Scientist: What surface does this minibinder cover on the ascorbate-specific PTS system EIIA component from Staphylococcus?

The target sequence is MSLDILSTTRIIVKEQVNDWTEAITIASQPLLQEQIIEQGYVQAMIDSVNELGPYIVIAPEIAIAHARPNNDVHQVGLSLLKLNQHVAFCDEDHYASLIFVLSAIDNHSHLSVLQNLATVLGDNQTVQQLLTATNAQDIKNILKEHD

The starting binder is EEEEEEEEEKEEMNEILKAFLPLILIFLIYLQFGGPISEKEFLKVYSKLVKLKKAFKKKMKKNNNKDFKKIHYFMSKNLKILVKVYKKQKKKQ

In silico complex, binder last:
Amino acid sequence: MSLDILSTTRIIVKEQVNDWTEAITIASQPLLQEQIIEQGYVQAMIDSVNELGPYIVIAPEIAIAHARPNNDVHQVGLSLLKLNQHVAFCDEDHYASLIFVLSAIDNHSHLSVLQNLATVLGDNQTVQQLLTATNAQDIKNILKEHD
Amino acid sequence: EEEEEEEEEKEEMNEILKAFLPLILIFLIYLQFGGPISEKEFLKVYSKLVKLKKAFKKKMKKNNNKDFKKIHYFMSKNLKILVKVYKKQKKKQ
Repeated sequence: MSLDILSTTRIIVKEQVNDWTEAITIASQPLLQEQIIEQGYVQAMIDSVNELGPYIVIAPEIAIAHARPNNDVHQVGLSLLKLNQHVAFCDEDHYASLIFVLSAIDNHSHLSVLQNLATVLGDNQTVQQLLTATNAQDIKNILKEHD
Repeated sequence: EEEEEEEEEKEEMNEILKAFLPLILIFLIYLQFGGPISEKEFLKVYSKLVKLKKAFKKKMKKNNNKDFKKIHYFMSKNLKILVKVYKKQKKKQ
């Protein structure tokens, strides 16, 4: 049950977004609503991409937005925005339909969540299933079967 | 025969990705969050990641598939970012 932290209320499915900053903002909404993070952490993730480029796009279709812990992150959290039409991150070579937001309070408390997430994302069949999913419950079921 | 060999090649490349992606992702984020690491430990993990990328490239050359070229590009890009993050962390120490 390694990705139980990613509940259906933390999964958003949308057709598309206007740009990558909107993608990060929308993906963050469940964690904002639960007060796991505040706007300063969302801005820190955006600033990190502006500073370092689209490094959060780790593979075709997959981005993991994250930033160094600051005063606006209060818990380890994980959320997902799934898009039916991918969004570009700064250029056409970096794009994602699966945009995860990962929050952490220090350099180690999120490691189990990240390890489990990385294992799931390393399975191409699972990634393909996620890319074709149409709702939050389907995504949760796909992730649960992989566990 | 030829179709069966292509499918087996894809499966082997997927196994390389299953080793590469979790390792580089966990390591990269650990470093970006300020996790401590010695140069010796960094080079050990880095060399393992390089070996996995080289193995992927070798099999990719046997399979003329554009998707595998994109994946190899991201493997190379992630390794460059890993070095950049490591060097930035060492500068602050």

Colleague: It covers a helical face and neighboring loops. The binder's first helix lies against target Leu114, Ala118 and Gly122 and reaches His66, while its third helix meets the target loop from Tyr55 to Pro60. All structures and binding changes here come from a model that scores predicted interfaces, not from measurement.

Scientist: What happens with p.Leu25Glu + p.Lys70Arg in the binder?

Colleague: Leu25 rests against target Ile58, Ile64 and Leu114, and Lys70 grazes target Pro60 and Tyr95. The pair is predicted to be harmful, so the starting design remains the current lead. The mutant cannot be placed reliably. Burying a charge among hydrophobic residues is a plausible cost, though the arginine may contribute.

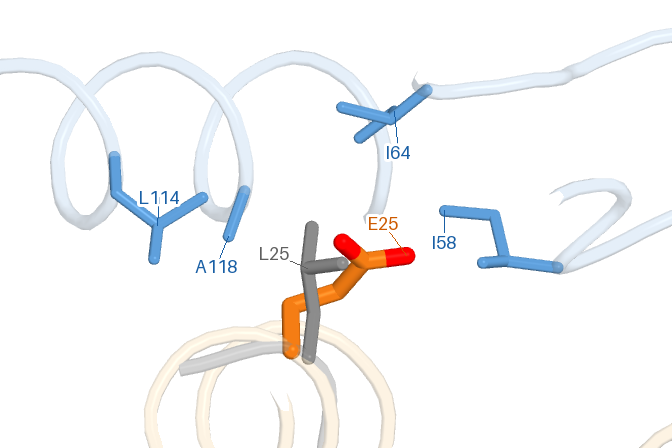
The p.Leu25Glu edit is overlaid on the earlier pose, with the old side chain gray, the new one orange, and target Ile58, Ile64, Leu114 and Ala118 blue. Here and below, any dashes link polar atoms that lie close in one sampled model; the text goes by what most predictions agree on, which may be fewer bonds.

Scientist: And p.Ile29Phe + p.Val85Leu?

Colleague: Ile29, on the first helix, touches target His66, His110 and Leu114; Val85, on the third, has no steady partner. This mutant is superior by the score and becomes the current lead. Phe29 keeps those neighbors, Leu85 reaches target Leu52, and binder Leu17 and Leu21 gain contacts. The ring may fill its site better, but either edit could be responsible.

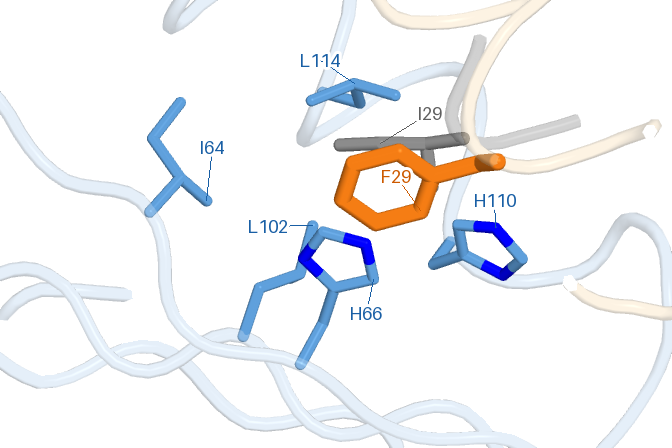
The p.Ile29Phe edit is shown with target Ile64, His66, Leu102, His110 and Leu114.

Scientist: How about p.Tyr73His + p.Lys88Phe, both on the third helix?

Colleague: Tyr73 hydrogen-bonds to target Asp93, while Lys88 forms a salt bridge with target Glu51 and touches Leu52. The edits are predicted to be harmless, without gain, and are not kept. His73 has no lasting contact and Phe88 only brushes Glu51, suggesting that those polar links contribute little.

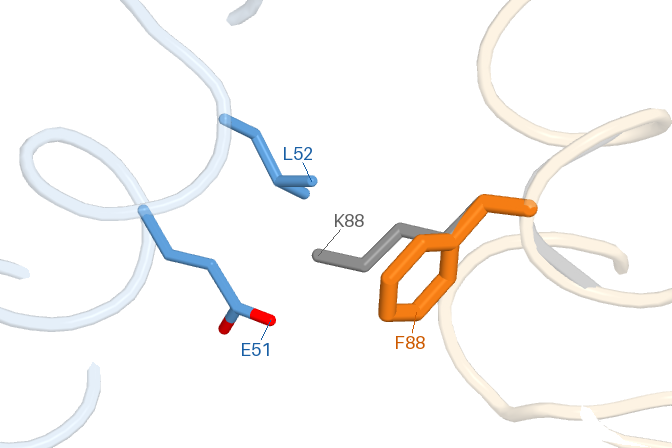
The p.Lys88Phe edit appears beside target Glu51 and Leu52.

Scientist: What does p.Glu7Asn + p.Lys88Asn do?

Colleague: Glu7, early in the first helix, skims target Gln125, and Lys88 has its bridge to target Glu51. The score is about level, so the current lead stays. Neither asparagine holds a contact, which again suggests a dispensable salt bridge.

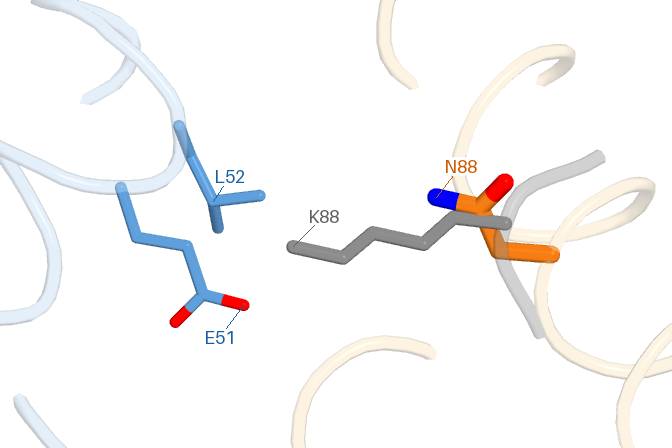
The p.Lys88Asn edit appears beside target Glu51 and Leu52.

Scientist: And p.Leu25Met + p.Lys70Trp?

Colleague: In the current lead, Leu25 meets target Ile58 and Leu114, and Lys70 lies against target Pro60. The pair is predicted to destabilize the complex greatly and is dropped. Met25 adds target Ile64 and Ala118, while Trp70 leaves Pro60 and grazes target Asp93. Methionine's flexibility or the loss of lysine could outweigh the added contacts.

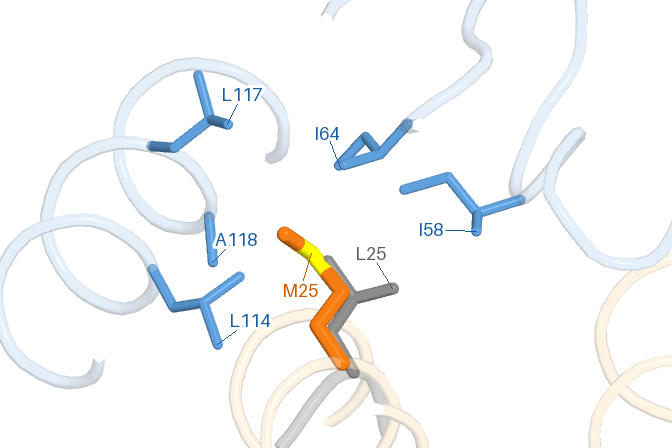
The p.Leu25Met edit is shown among target Ile58, Ile64, Leu114, Leu117 and Ala118.

Scientist: What about p.Lys70Val alone?

Colleague: This replaces the lysine lying against target Pro60. It is computed to be unfavorable and is not kept. Valine still touches Pro60, but contacts shift elsewhere, and binder Phe33 loses its backbone hydrogen bond to target Arg68. A short, branched residue, less suited to a helix, may alter how the binder sits.

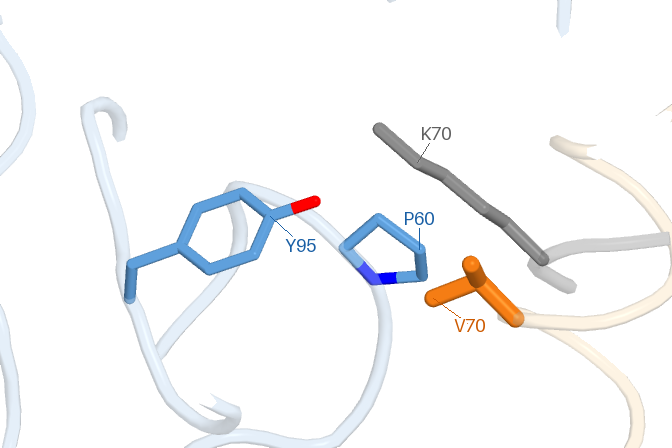
The p.Lys70Val edit is shown with target Pro60 and Tyr95.

Scientist: How does p.Leu25Phe + p.Phe68Trp fare?

Colleague: Leu25 sits on target Ile58 and Leu114, and Phe68, on the third helix, brushes target Asn124. The mutant is inferior by the score and is set aside. Trp68 remains peripheral. Phe25 adds target Ile64, but binder Leu21 loses target Ala118 and Leu121, so the ring may disturb neighboring packing.

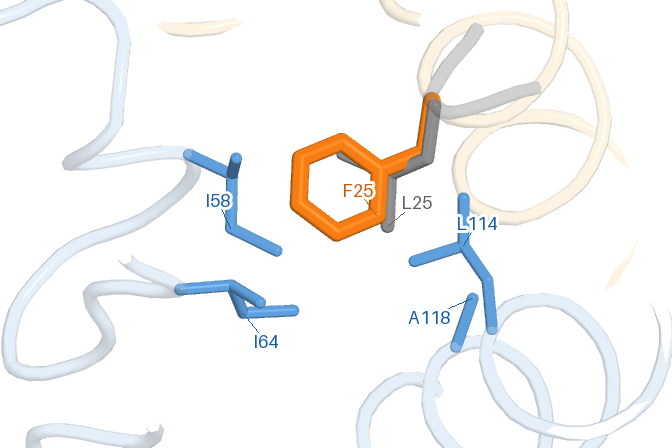
The p.Leu25Phe edit appears among target Ile58, Ile64, Leu114 and Ala118.

Scientist: And p.Phe29Leu?

Colleague: Phe29 nestles against target His66, His110 and Leu114. The edit is predicted to be very harmful, so phenylalanine stays. No dependable bound arrangement emerges, but this single edit shows that the position matters in the model. A broad, flat ring probably suits the histidines better than leucine does.

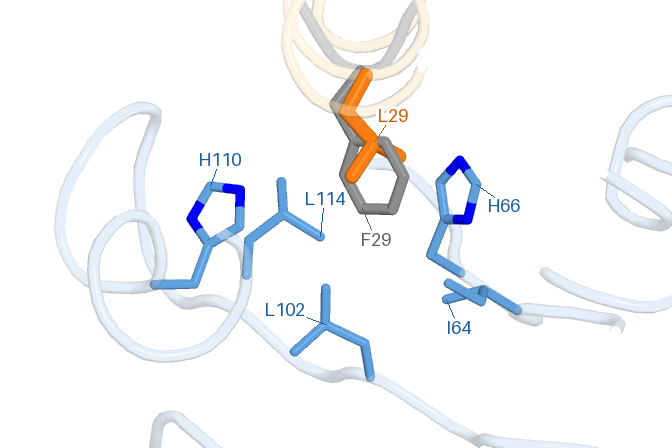
The p.Phe29Leu edit is shown with target Ile64, His66, Leu102, His110 and Leu114.

Scientist: What about p.Lys18His, on the first helix?

Colleague: Lys18 lies along target Thr119, Gly122 and Asp123. Histidine is computed to be strongly unfavorable and is rejected. The mutant's placement is uncertain; lysine's reach and positive charge near the aspartate may be what the shorter, mostly neutral histidine lacks.

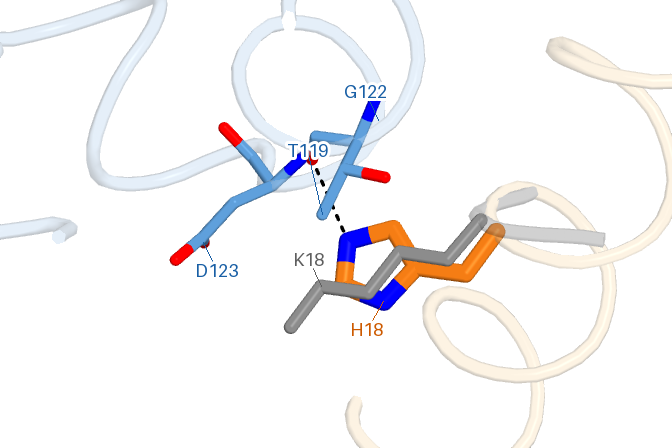
The p.Lys18His edit appears beside target Thr119, Gly122 and Asp123.

Scientist: And p.Ile26Leu + p.Lys88Arg?

Colleague: Ile26, on the first helix, touches target Leu111, and Lys88 pairs with target Glu51. Predicted stability is essentially unchanged, and the current lead stands. Leu26 adds target Leu114 and Arg88 preserves the salt bridge, consistent with two conservative swaps.

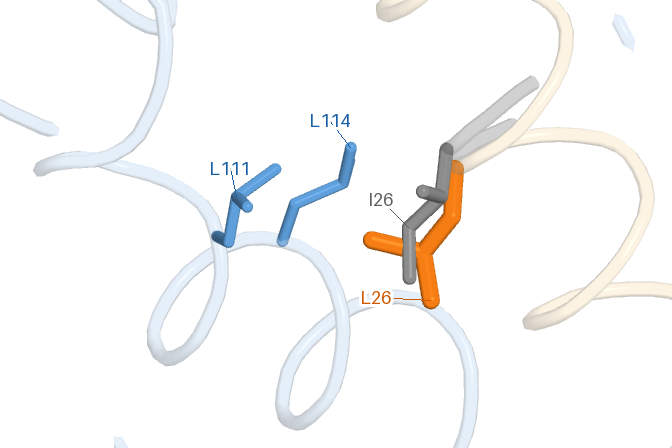
The p.Ile26Leu edit is shown with target Leu111 and Leu114.

Scientist: What comes of p.Phe33Lys + p.Phe74Trp?

Colleague: Phe33, on the first helix, contacts target His66 through Pro69, Ala104 and His110. Phe74, on the third, covers target Val57 through Pro60. The mutant is far inferior by the score and is discarded. It has no trustworthy placement. Lysine may forfeit the ring's packing, tryptophan may crowd the loop, or both.

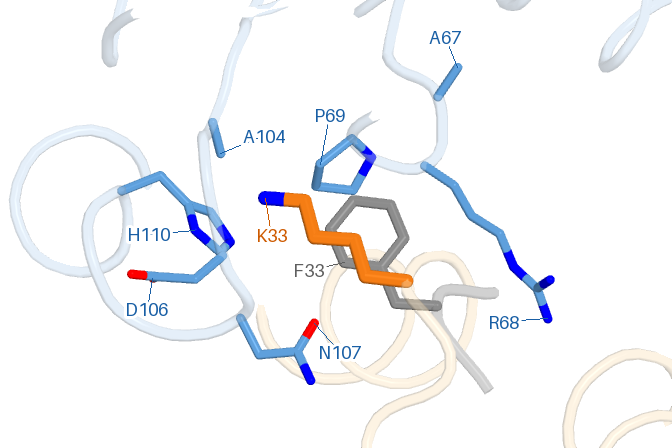
The p.Phe33Lys edit appears among target residues including Ala67, Arg68, Pro69, Ala104 and His110.

Scientist: How about p.Asn14Ser + p.Ile26Lys?

Colleague: Asn14, on the first helix, hydrogen-bonds to the backbone of target Asn124, and Ile26 touches target Leu111. The pair is predicted to stabilize the complex, and both edits enter the current lead. Ser14 bonds to the backbone of target Gly122, Lys26 only skims the target helix, and binder Phe74 gains target His94. Serine may fit the loop more closely, but its share cannot be separated from lysine's.

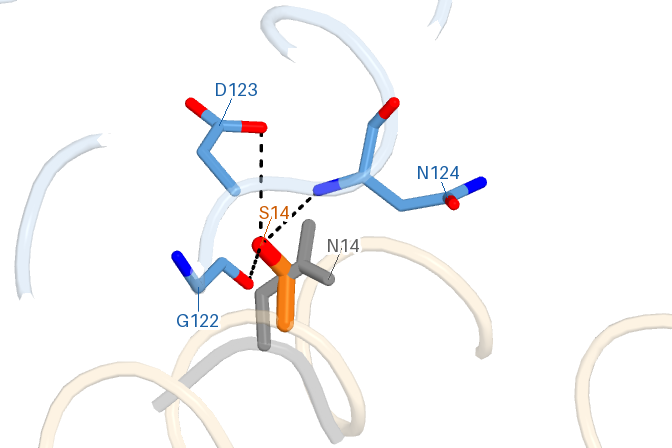
The p.Asn14Ser edit is shown with target Gly122, Asp123 and Asn124.

Scientist: And p.Lys70Asp + p.Tyr73Lys?

Colleague: Lys70 now hydrogen-bonds to target Tyr95, and Tyr73 lightly touches target Asp93 and His94. The combination is computed to be unfavorable and is dropped. Asp70 merely grazes target Pro60, Lys73 finds no steady partner, and binder Lys18 loses a salt bridge to target Asp123. The lost polar links may explain the decline.

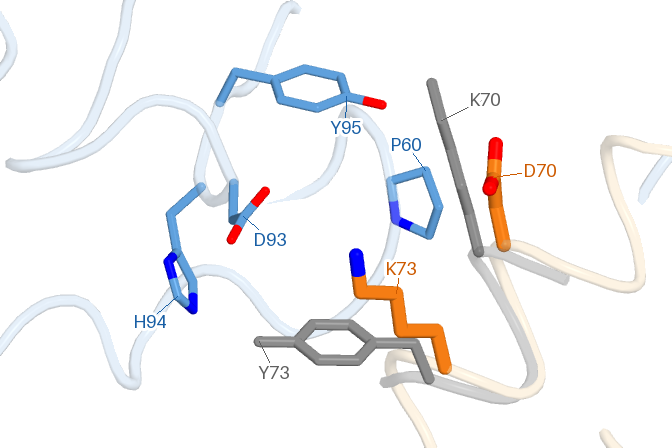
The p.Lys70Asp + p.Tyr73Lys edits appear with target Pro60, Asp93, His94 and Tyr95.

Scientist: What does p.Tyr30Ser + p.Lys70Met do?

Colleague: Tyr30, on the first helix, brushes target Asn107, and Lys70 has its bond to target Tyr95. These edits are predicted to be harmful, so neither is kept. Ser30 makes no lasting contact, and Met70 rests on target Pro60. Methionine mimics lysine's long stem without its charged tip, which may be the missing feature.

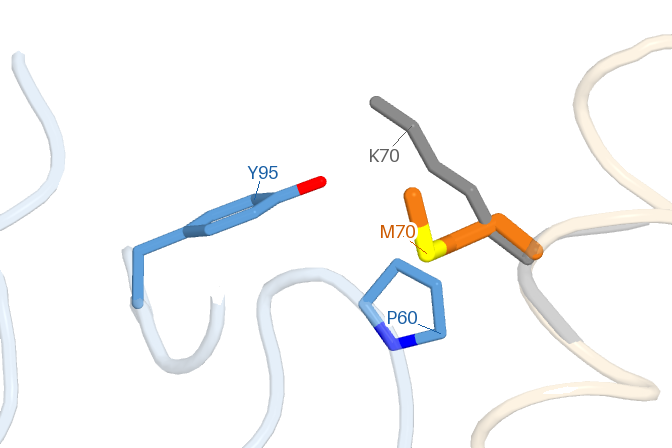
The p.Lys70Met edit is shown with target Pro60 and Tyr95.

Scientist: And p.Leu21Ser + p.Leu25Trp?

Colleague: Leu21 touches target Ala118, a helical turn from where Leu25 meets target Ile58 and Leu114. The mutant is predicted to destabilize the complex and is set aside. Both new residues keep those partners, but binder Lys18 loses its contact with target Gly122 and its bridge to Asp123. Tryptophan's bulk or serine's smaller surface may shift the helix.

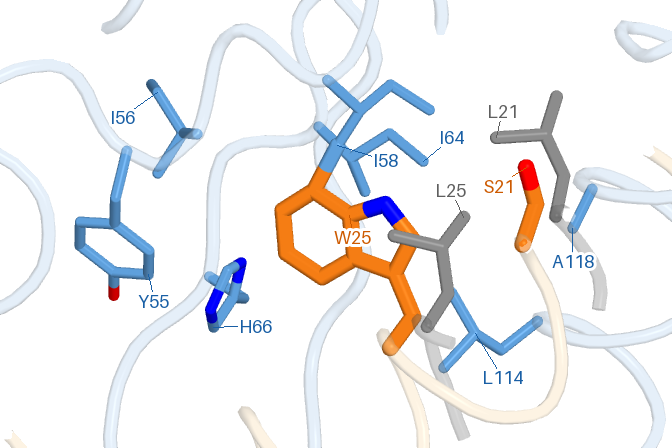
The p.Leu21Ser + p.Leu25Trp edits appear among target residues including Ile58, Ile64, Leu114 and Ala118.

Scientist: What about p.Leu17Asn?

Colleague: Leu17, on the first helix, lies against target Gly122. The edit is predicted to be helpful and joins the current lead. Asn17 keeps that contact and hydrogen-bonds to the glycine's backbone, while binder Ser14 gives up its bond there and Lys18 loses its salt bridge. An amide that both packs and bonds seems to outweigh those losses.

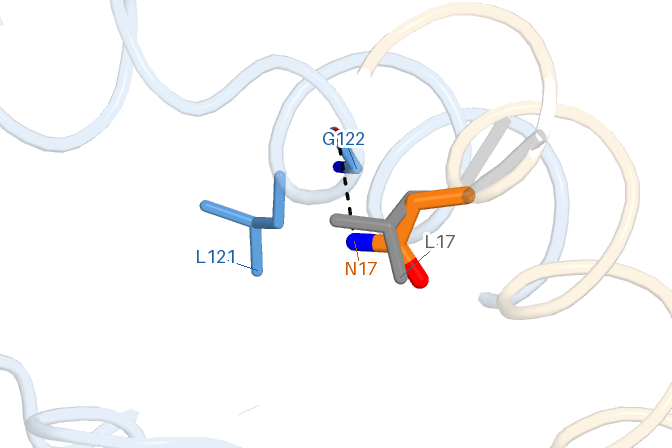
The p.Leu17Asn edit is shown with target Leu121 and Gly122.

Scientist: And p.Tyr30Asn?

Colleague: Tyr30 just reaches target Asn107 and Leu111. The edit is computed to be roughly neutral and is not adopted. Asn30 has no steady partner, and contacts elsewhere are both gained and lost, suggesting a peripheral position.

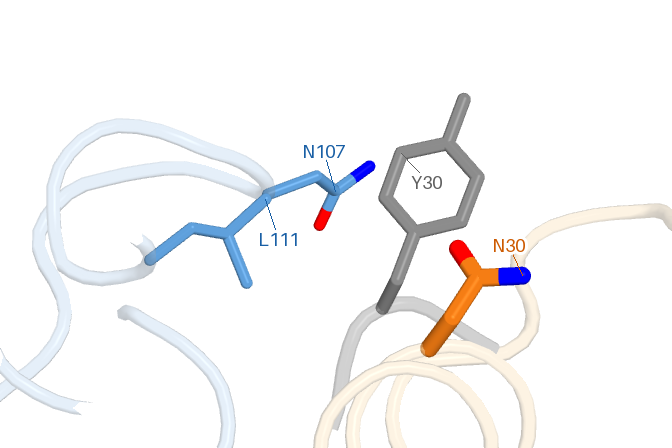
The p.Tyr30Asn edit appears beside target Asn107 and Leu111.

Scientist: Which design is best overall?

Colleague: The one carrying p.Asn14Ser + p.Leu17Asn + p.Ile26Lys + p.Ile29Phe + p.Val85Leu. It is far superior to the start by the score, with a confidently predicted interface.

Its sequence is EEEEEEEEEKEEMSEINKAFLPLILKFLFYLQFGGPISEKEFLKVYSKLVKLKKAFKKKMKKNNNKDFKKIHYFMSKNLKILVKLYKKQKKKQ

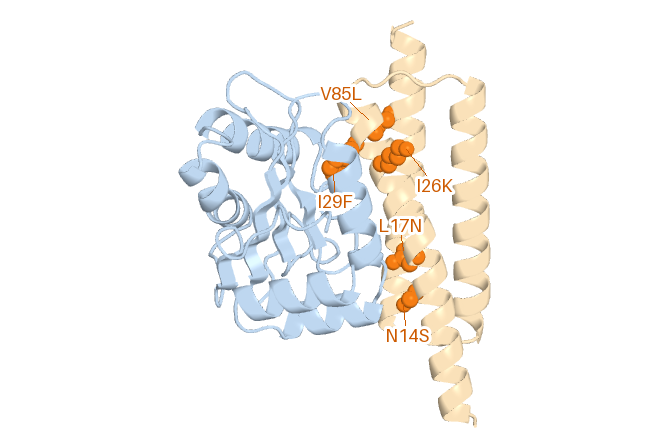
The whole final complex shows the target in pale blue, the binder in pale orange, and side chains that differ from the start as orange spheres.

Scientist: So what does this target want from a binder?

Colleague: The predictions favor a hydrophobic center with well-matched shapes. Binder position 29 prefers phenylalanine, which ends up against target Ile64, His66, Leu102 and Leu114. Leucine appears to suit position 25, against target Ile58 and Leu114: charged, flexible and aromatic replacements all score lower, though each comes with another edit. Binder Phe33 and Phe74 cover the target loops around Arg68 and Ile58, and replacing them together is predicted to be very costly.

Around that center, the predictions favor asparagine at binder position 17, bonding to the backbone of target Gly122, and lysines at 18 and 70, near target Asp123 and Tyr95 respectively. Binder Ser14 and Lys26 are supported only as a pair. Binder Gln32, Lys77 and Asn78 supply further modelled hydrogen bonds, though no edit tests them, while positions 7, 30, 73 and 88 look tolerant. The predictions argue against leucine at 29, histidine at 18, giving up Lys70, and enlarging position 25 merely to touch more of the target.